Student: The target is a conserved domain protein from Bacillota: MPDIPFFDAAGFFAGKIHEVEQQLIAKKAEREILLANRTSLEQALATLALLAPEHQKAIQQEVASLKEVLHSTERALTSLESEIDMLTSKLAALQAAREMLHVEGSS

The starting nanobody, numbered sequentially along its chain, is: QVQLVETGGGLVQPGGSLRLSCTASGIIFYIYAMYWVRQAPGKGLEWLSGISAFGGRTSYARSVKGRFTISRDNAKNTLYLQMNSLQPDDTAVYFCVKGKFPIDFSGGFDYWGQGTQVTVSS

In silico complex, binder last:
């Protein structure tokens, strides 16, 4: 039989759980930034829409750029929510697998 | 998390010059007015200068007008203060400050940097 080192199942799952938890913390922090940015962009666009017509004309390029950034921010939020959902499901699966090891070890 | 980080402070002789930088992260930098404020030892806060969203308008306190120049590089998320003809009474901690609401240039603030020390001494 080949020489196979002892596999520490409890340590492996604890390590993976910690890794996914750190990834979730980082992704949720990123989500908060993007949500605040979306609010700020919407507020900026609303404020600029109240300017006098000659001022609105002078800033048409800036308004177009802000709309592009808002659209990009909304796409990034959609993608990020999918990542958070995936990591949340992965964490639940890892926790369930670890619980099954605990139950098996107790019997 | 909004961060404003000032750099470029230090010791300079009277009549000398310094350029302060402030790098912003965690916000859409160019839609906010930005400001410089200083605090001399044992003194209150003194507003120095502001620059509007996008950078089209600037404003200066009378104590620094003509000697200090505020500018911004929106591609680098960086605010600058060029300080010329420095005198001992310019000795202070200099803070980068963010306008509270997008587009607004009326002087409301919400986030401050840690500050950078400027010392003008022979």
């Amino acid at each position: 039989m080949p020489d196979i080192p002892f596999f520490d199942a409890a340590g492996f799952f604890a390590g993976k759980i910690h890794e996914v938890e750190q990834q979730l913390i980082a992704k949720k922090a990123e989500r908060e930034i993007l949500l605040a940015n979306r609010t700020s962009l919407e507020q900026a666009l609303a404020t600029l829409a109240l300017l006098a017509p000659e001022h609105q004309k002078a800033i048409q390029q800036e308004v177009a750029s802000l709309k592009e950034v808002l659209h990009s921010t909304e796409r990034a939020l959609t993608s990020l929510e999918s990542e958070i959902d995936m990591l949340t499901s992965k964490l639940a699966a890892l926790q369930a697998a670890r619980e099954m090891l605990h139950v098996e070890g107790s019997s | 998390q909004v961060q404003l980080v000032e750099t470029g402070g230090g010791l300079v002789q009277p009549g000398g010059s310094l350029r302060l930088s402030c790098t912003a992260s965690g916000i859409i930098f160019y839609i906010y007015a930005m400001y410089w404020v200083r605090q001399a030892p044992g003194k209150g806060l003194e507003w120095l200068s502001g620059i509007s969203a996008f950078g089209g308008r600037t404003s200066y306190a009378r104590s620094v007008k003509g000697r200090f120049t505020i500018s911004r590089d929106n591609a680098k998320n960086t605010l600058y203060l060029q300080m010329n003809s420095l005198q001992p009474d310019d000795t202070a901690v200099y803070f980068c400050v963010k306008g509270k609401f997008p587009i607004d240039f009326s002087g409301g603030f919400d986030y401050w940097g840690q500050g950078t020390q400027v010392t003008v001494s022979s």

Tutor: Every structure and every effect on binding here is a computed prediction, and none is measured.

Student: The first candidate is F109M, in the binder's CDR3 loop, where F109 has no consistent contact with the target. Is predicted binding up, down, or flat?

Tutor: Flat. M109 makes no lasting contact either, which probably explains the indifference. The starting design remains the parent sequence, the best so far, on which the next candidate is built.

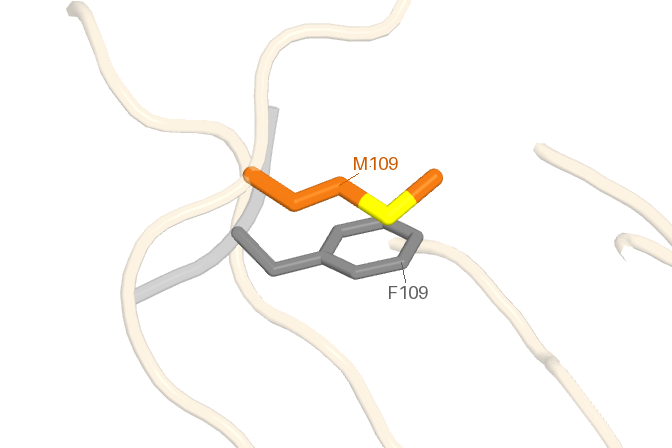
F109M is shown with the old side chain gray and the new one orange; target residues, blue in close-ups, are too distant to appear here. The close-ups each come from a single predicted structure, whose polar contacts are dashed; some don't hold up in repeat predictions, and the text doesn't count them.

Student: In CDR1, I28 rests against target N37 and L41, and Y30 against target L66. Tell me plainly whether I28L+Y30Q is predicted to help or harm binding.

Tutor: Neither, really, so the pair is left out. L28 keeps the same partners, while Q30 only grazes L66. Elsewhere, binder F54 picks up L66 and binder P102 loses target Q43. A neutral pair can mean two neutral replacements or effects that cancel.

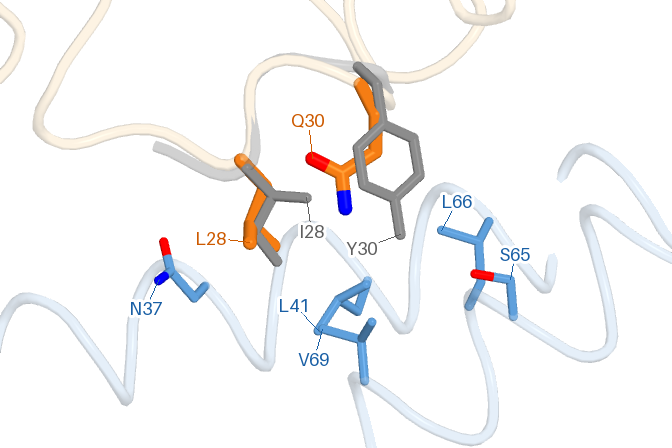
I28L+Y30Q is shown with target N37, L41, S65, L66 and V69.

Student: I103 in CDR3 nestles against target A44, T47 and L48. Is I103F a stronger predicted binder than the parent sequence?

Tutor: No, weaker. The candidate cannot be placed reliably on the target, so its contacts are unknown. A broad, rigid ring may fit this patch of helix less well than isoleucine does.

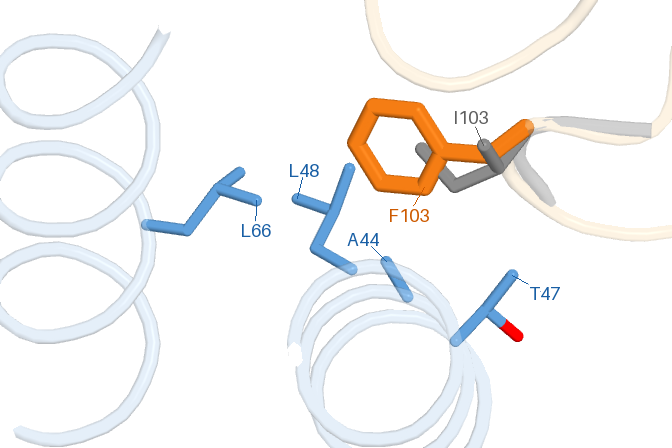
I103F is overlaid on the parent sequence's pose, with target A44, T47, L48 and L66.

Student: Y30D+P102L changes the tyrosine beside target L66 and the CDR3 proline lying against target S40, Q43 and A44. Should we expect it to bind worse than the parent sequence?

Tutor: Yes, worse, and its modelled position is uncertain. A charge beside leucine could be unfavorable, as could losing proline's compact ring, but the two effects cannot be separated.

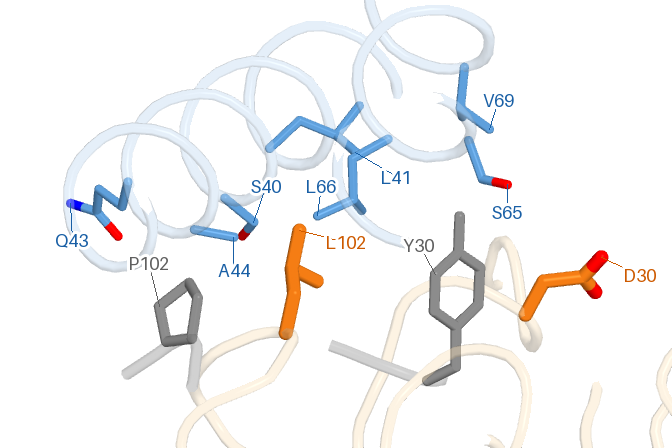
Y30D+P102L appears with target S40, L41, Q43, A44, S65, L66 and V69.

Student: Y30L changes only that tyrosine against target L66. Would dropping it from the panel mean missing a better binder?

Tutor: No, it is predicted to bind about the same. L30 only brushes L66, which suggests that the tyrosine's packing there brings little net benefit. The parent sequence stands.

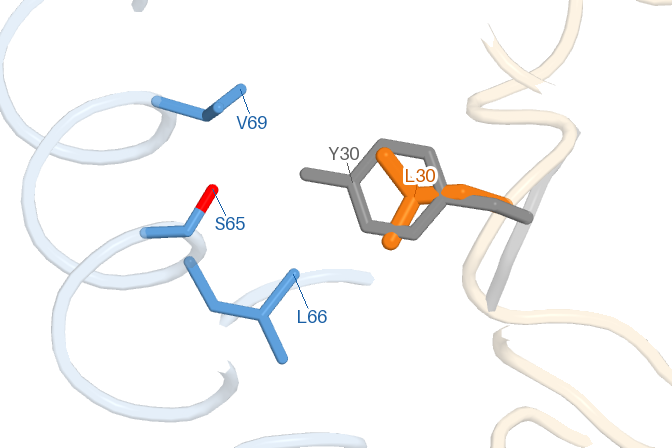
Y30L is shown beside target S65, L66 and V69.

Student: Say we engineer I103L into the binder, where isoleucine meets target A44, T47 and L48. Gain, loss, or no real change in predicted binding?

Tutor: Loss. No dependable bound arrangement emerges. Leucine has the same size and greasy character as isoleucine but branches farther from the backbone, so shape seems to matter here.

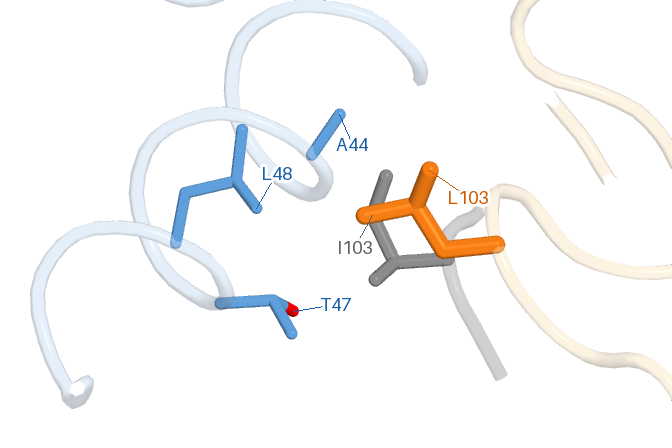
I103L is shown with target A44, T47 and L48.

Student: Y32 in CDR1 forms a hydrogen bond with target S40. Does Y32F send predicted binding up, down, or leave it flat?

Tutor: Up, and Y32F joins the parent sequence. F32 lacks the hydroxyl and simply packs against S40. A polar group must give up water to enter an interface, and the old hydrogen bond may not repay that cost.

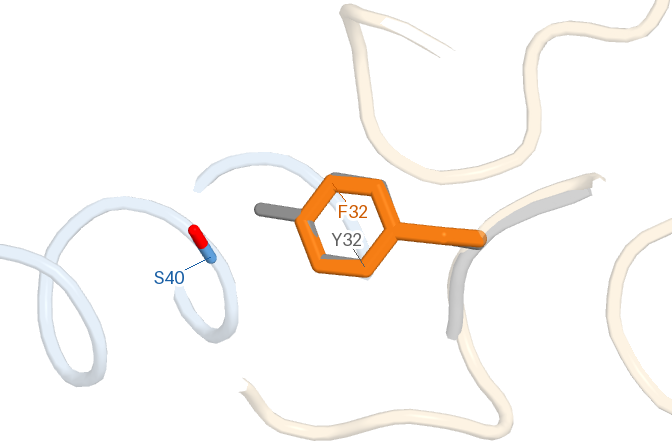
Y32F is shown next to target S40.

Student: Y30M+P102G alters the binder's contacts with target L66 and with S40, Q43 and A44, respectively. Does it help or harm modelled binding?

Tutor: It harms it greatly, and there is no trustworthy structure to read contacts from. Glycine may loosen CDR3 and remove packing, though this pair alone cannot assign the blame.

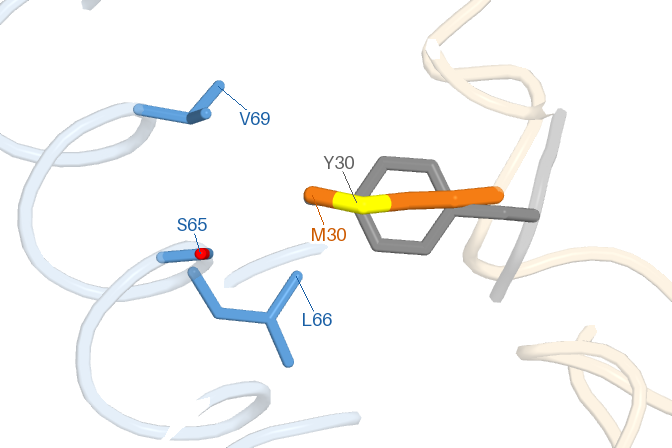
The Y30M replacement is shown with target S65, L66 and V69.

Student: Y30V+I103M changes the tyrosine on target L66 and the isoleucine on target A44, T47 and L48. Is it computed to be stronger than the parent sequence?

Tutor: No, far weaker, with its placement unresolved. Flexible methionine may be a poor substitute for isoleucine, in line with the other replacements at 103, but valine could contribute too.

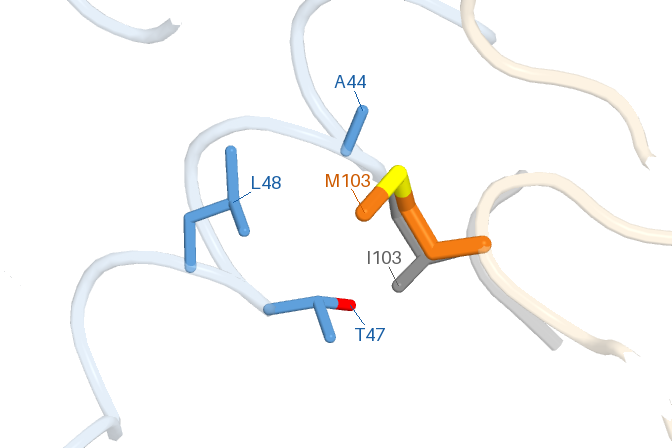
The I103M replacement is shown with target A44, T47 and L48.

Student: G26 in CDR1 lightly touches target I33 and N37, while F101 in CDR3 has no stable partner on the target. Should G26D+F101Q bind worse than the parent sequence?

Tutor: No, it is predicted to bind better, and both replacements carry forward. D26 settles against I33, and Q101 just reaches target Q43. A side chain at 26 may add packing, while glutamine may suit a largely unengaged position better than an oily ring. Either could account for the gain.

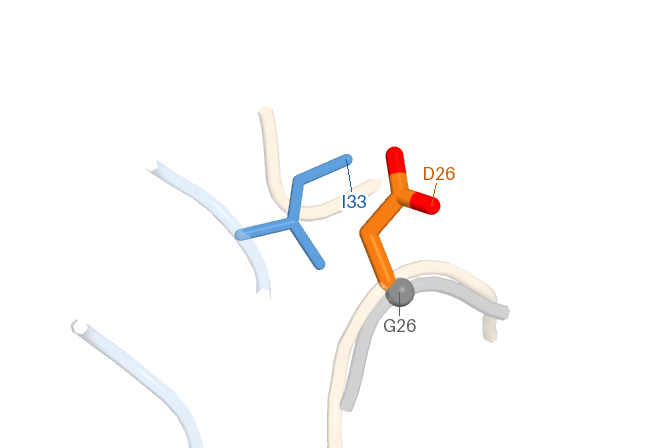
The G26D replacement is shown beside target I33.

Student: D26G+I103L changes the aspartate now on target I33 and the isoleucine on target A44, T47 and L48. If I drop this candidate, am I missing a better binder?

Tutor: No, drop it; predicted binding declines. G26 only skims I33 and N37. L103 keeps isoleucine's partners, but binder I31 loses target A44 and L66, and binder P102 loses target Q43. Leucine may shift how the loops sit, although the reduced packing at 26 could also matter.

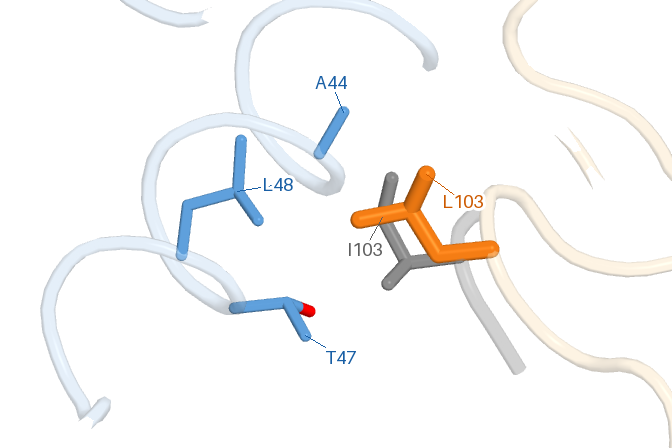
The I103L replacement appears with target A44, T47 and L48.

Student: Say we make I28L alone, where the binder's isoleucine lies against target N37 and L41. Gain, loss, or no real change?

Tutor: A large predicted loss, with no reliable picture of the contacts. Isoleucine's branching may suit this site as well. Yet I28L+Y30Q is neutral in the starting design, so leucine's cost apparently depends on the rest of the sequence.

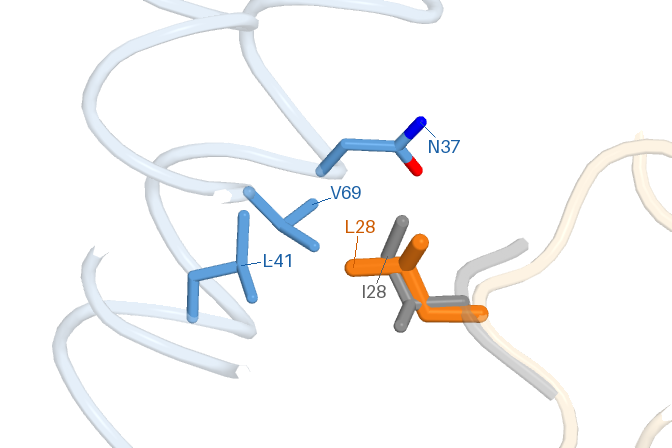
I28L is shown with target N37, L41 and V69.

Student: What about P102G alone, replacing the proline against target S40, Q43 and A44? Up, down, or flat?

Tutor: Far down in the predictions, and this time the effect belongs to position 102. The bound geometry is uncertain, but proline plausibly supplies both a packing surface and a restrained backbone, and glycine offers neither.

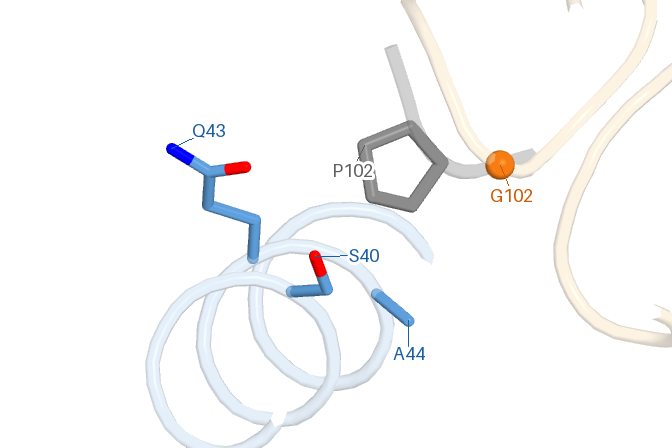
P102G is overlaid on the parent sequence's pose, with target S40, Q43 and A44.

Student: Binder Y30 still leans on target L66. Tell me plainly whether Y30Q alone helps or harms.

Tutor: It helps predicted binding, and it enters the parent sequence. Q30 makes only glancing contact with L66, so the contacts do not explain the gain. Perhaps a neutral polar side chain suits this edge of the interface, since leucine also loosens the contact but brings no benefit in the starting design.

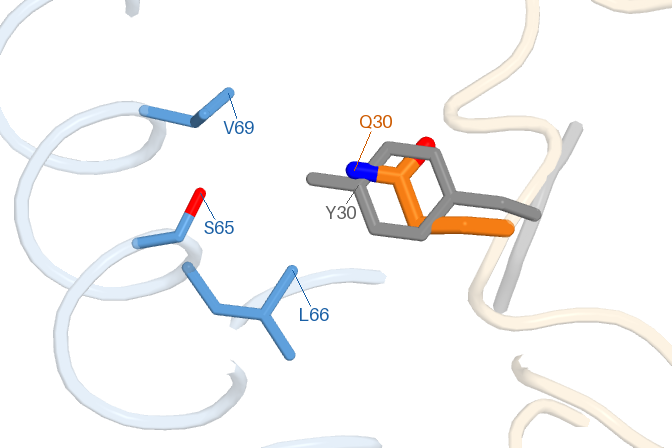
Y30Q is shown with target S65, L66 and V69.

Student: I27 in CDR1 only grazes target N37. Is I27R expected to be a stronger binder than the parent sequence?

Tutor: No, much weaker. Its position on the target is unclear, and so slight an original contact hardly explains the loss. I27 may support the shape of CDR1 in a way that long, charged arginine cannot.

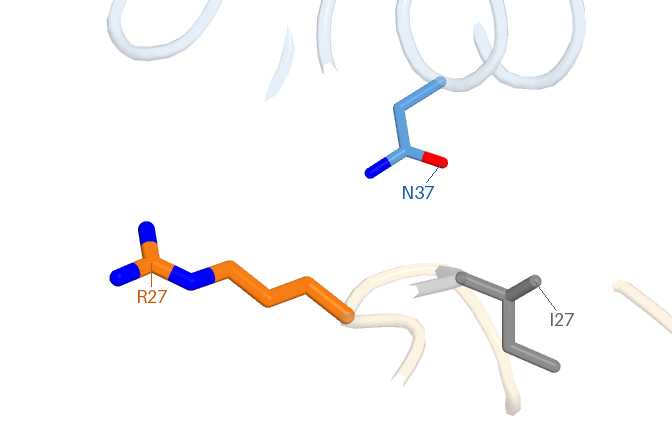
I27R is overlaid on the parent sequence's pose, beside target N37.

Student: F54 in CDR2 now sits against target L48 and E62. As we decide what to keep, should we expect F54R to bind worse than the parent sequence?

Tutor: Yes, far worse, and no convincing complex emerges. Arginine might seem a natural partner for glutamate, but the ring probably serves to cover L48 and the carbon portion of E62. A nearby opposite charge does not guarantee a useful salt bridge.

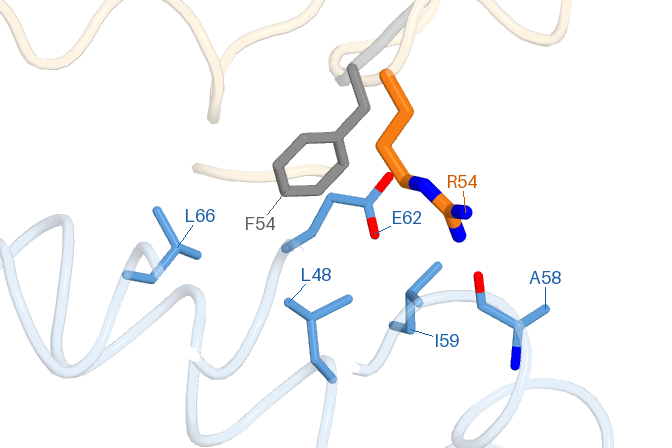
F54R is overlaid on the parent sequence's pose, with target L48, A58, I59, E62 and L66.

Student: I28K replaces the isoleucine against target N37 and L41. Would leaving it off the panel mean missing a better binder?

Tutor: No, leave it off; predicted binding falls sharply. The new contacts cannot be established, but lysine likely gives up a snug hydrophobic fit and brings a charge next to L41.

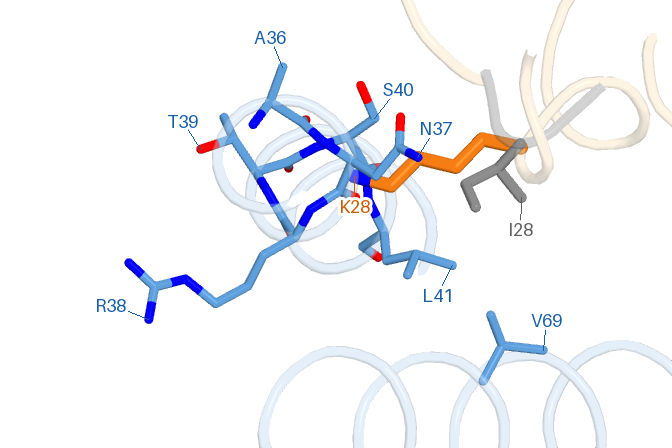
I28K is overlaid on the parent sequence's pose, with target A36, N37, R38, T39, S40, L41 and V69.

Student: Say we put D26A into the binder, where aspartate rests on target I33. Gain, loss, or no real change?

Tutor: No real change in predicted binding, so D26 stays. A26 also packs against I33, which suggests that this contact needs no negative charge.

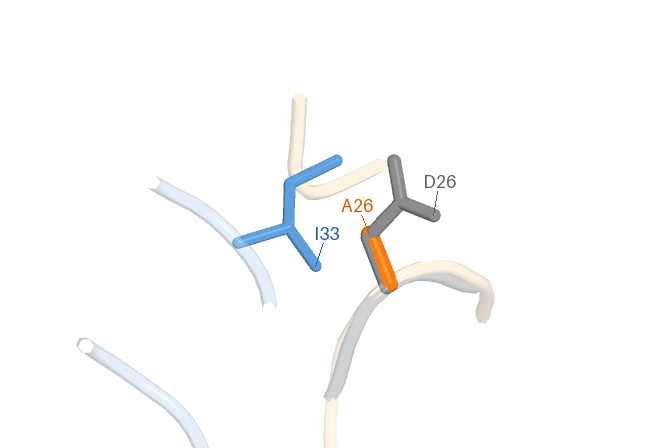
D26A is shown beside target I33.

Student: Which design comes out best overall?

Tutor: The one carrying G26D+Y30Q+Y32F+F101Q: QVQLVETGGGLVQPGGSLRLSCTASDIIFQIFAMYWVRQAPGKGLEWLSGISAFGGRTSYARSVKGRFTISRDNAKNTLYLQMNSLQPDDTAVYFCVKGKQPIDFSGGFDYWGQGTQVTVSS

It is predicted to bind far better than the starting design, with moderate confidence in the modelled interface.

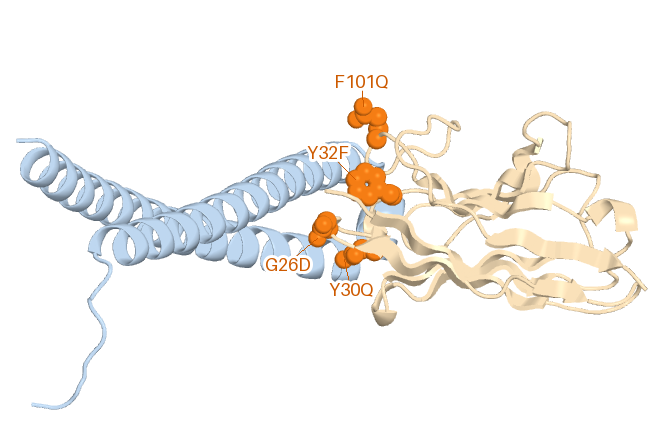
The whole final complex is shown with the target pale blue, the binder pale orange and the side chains that differ from the start as orange spheres.

Student: So what does this target want from a binder?

Tutor: The predictions favor closely fitted, mostly nonpolar side chains against its helices. In CDR1, that means I28 on target N37 and L41, and phenylalanine over tyrosine at 32, on target S40. Binder I31 meets target S40, A44 and L66, though no candidate tests it. In CDR2, aromatic F54 covers target L48 and E62. In CDR3, rigid P102 lies on target S40, Q43 and A44, and I103 on target A44, T47 and L48.

Around the edges, the predictions favor glutamine at binder position 30 and accept either aspartate or alanine at 26, against target I33. Glutamine at 101 has support only as part of a pair. They argue against positive charges at 27, 28 and 54, glycine at 102, and exchanging the isoleucines at 28 and 103, even for something as similar as leucine.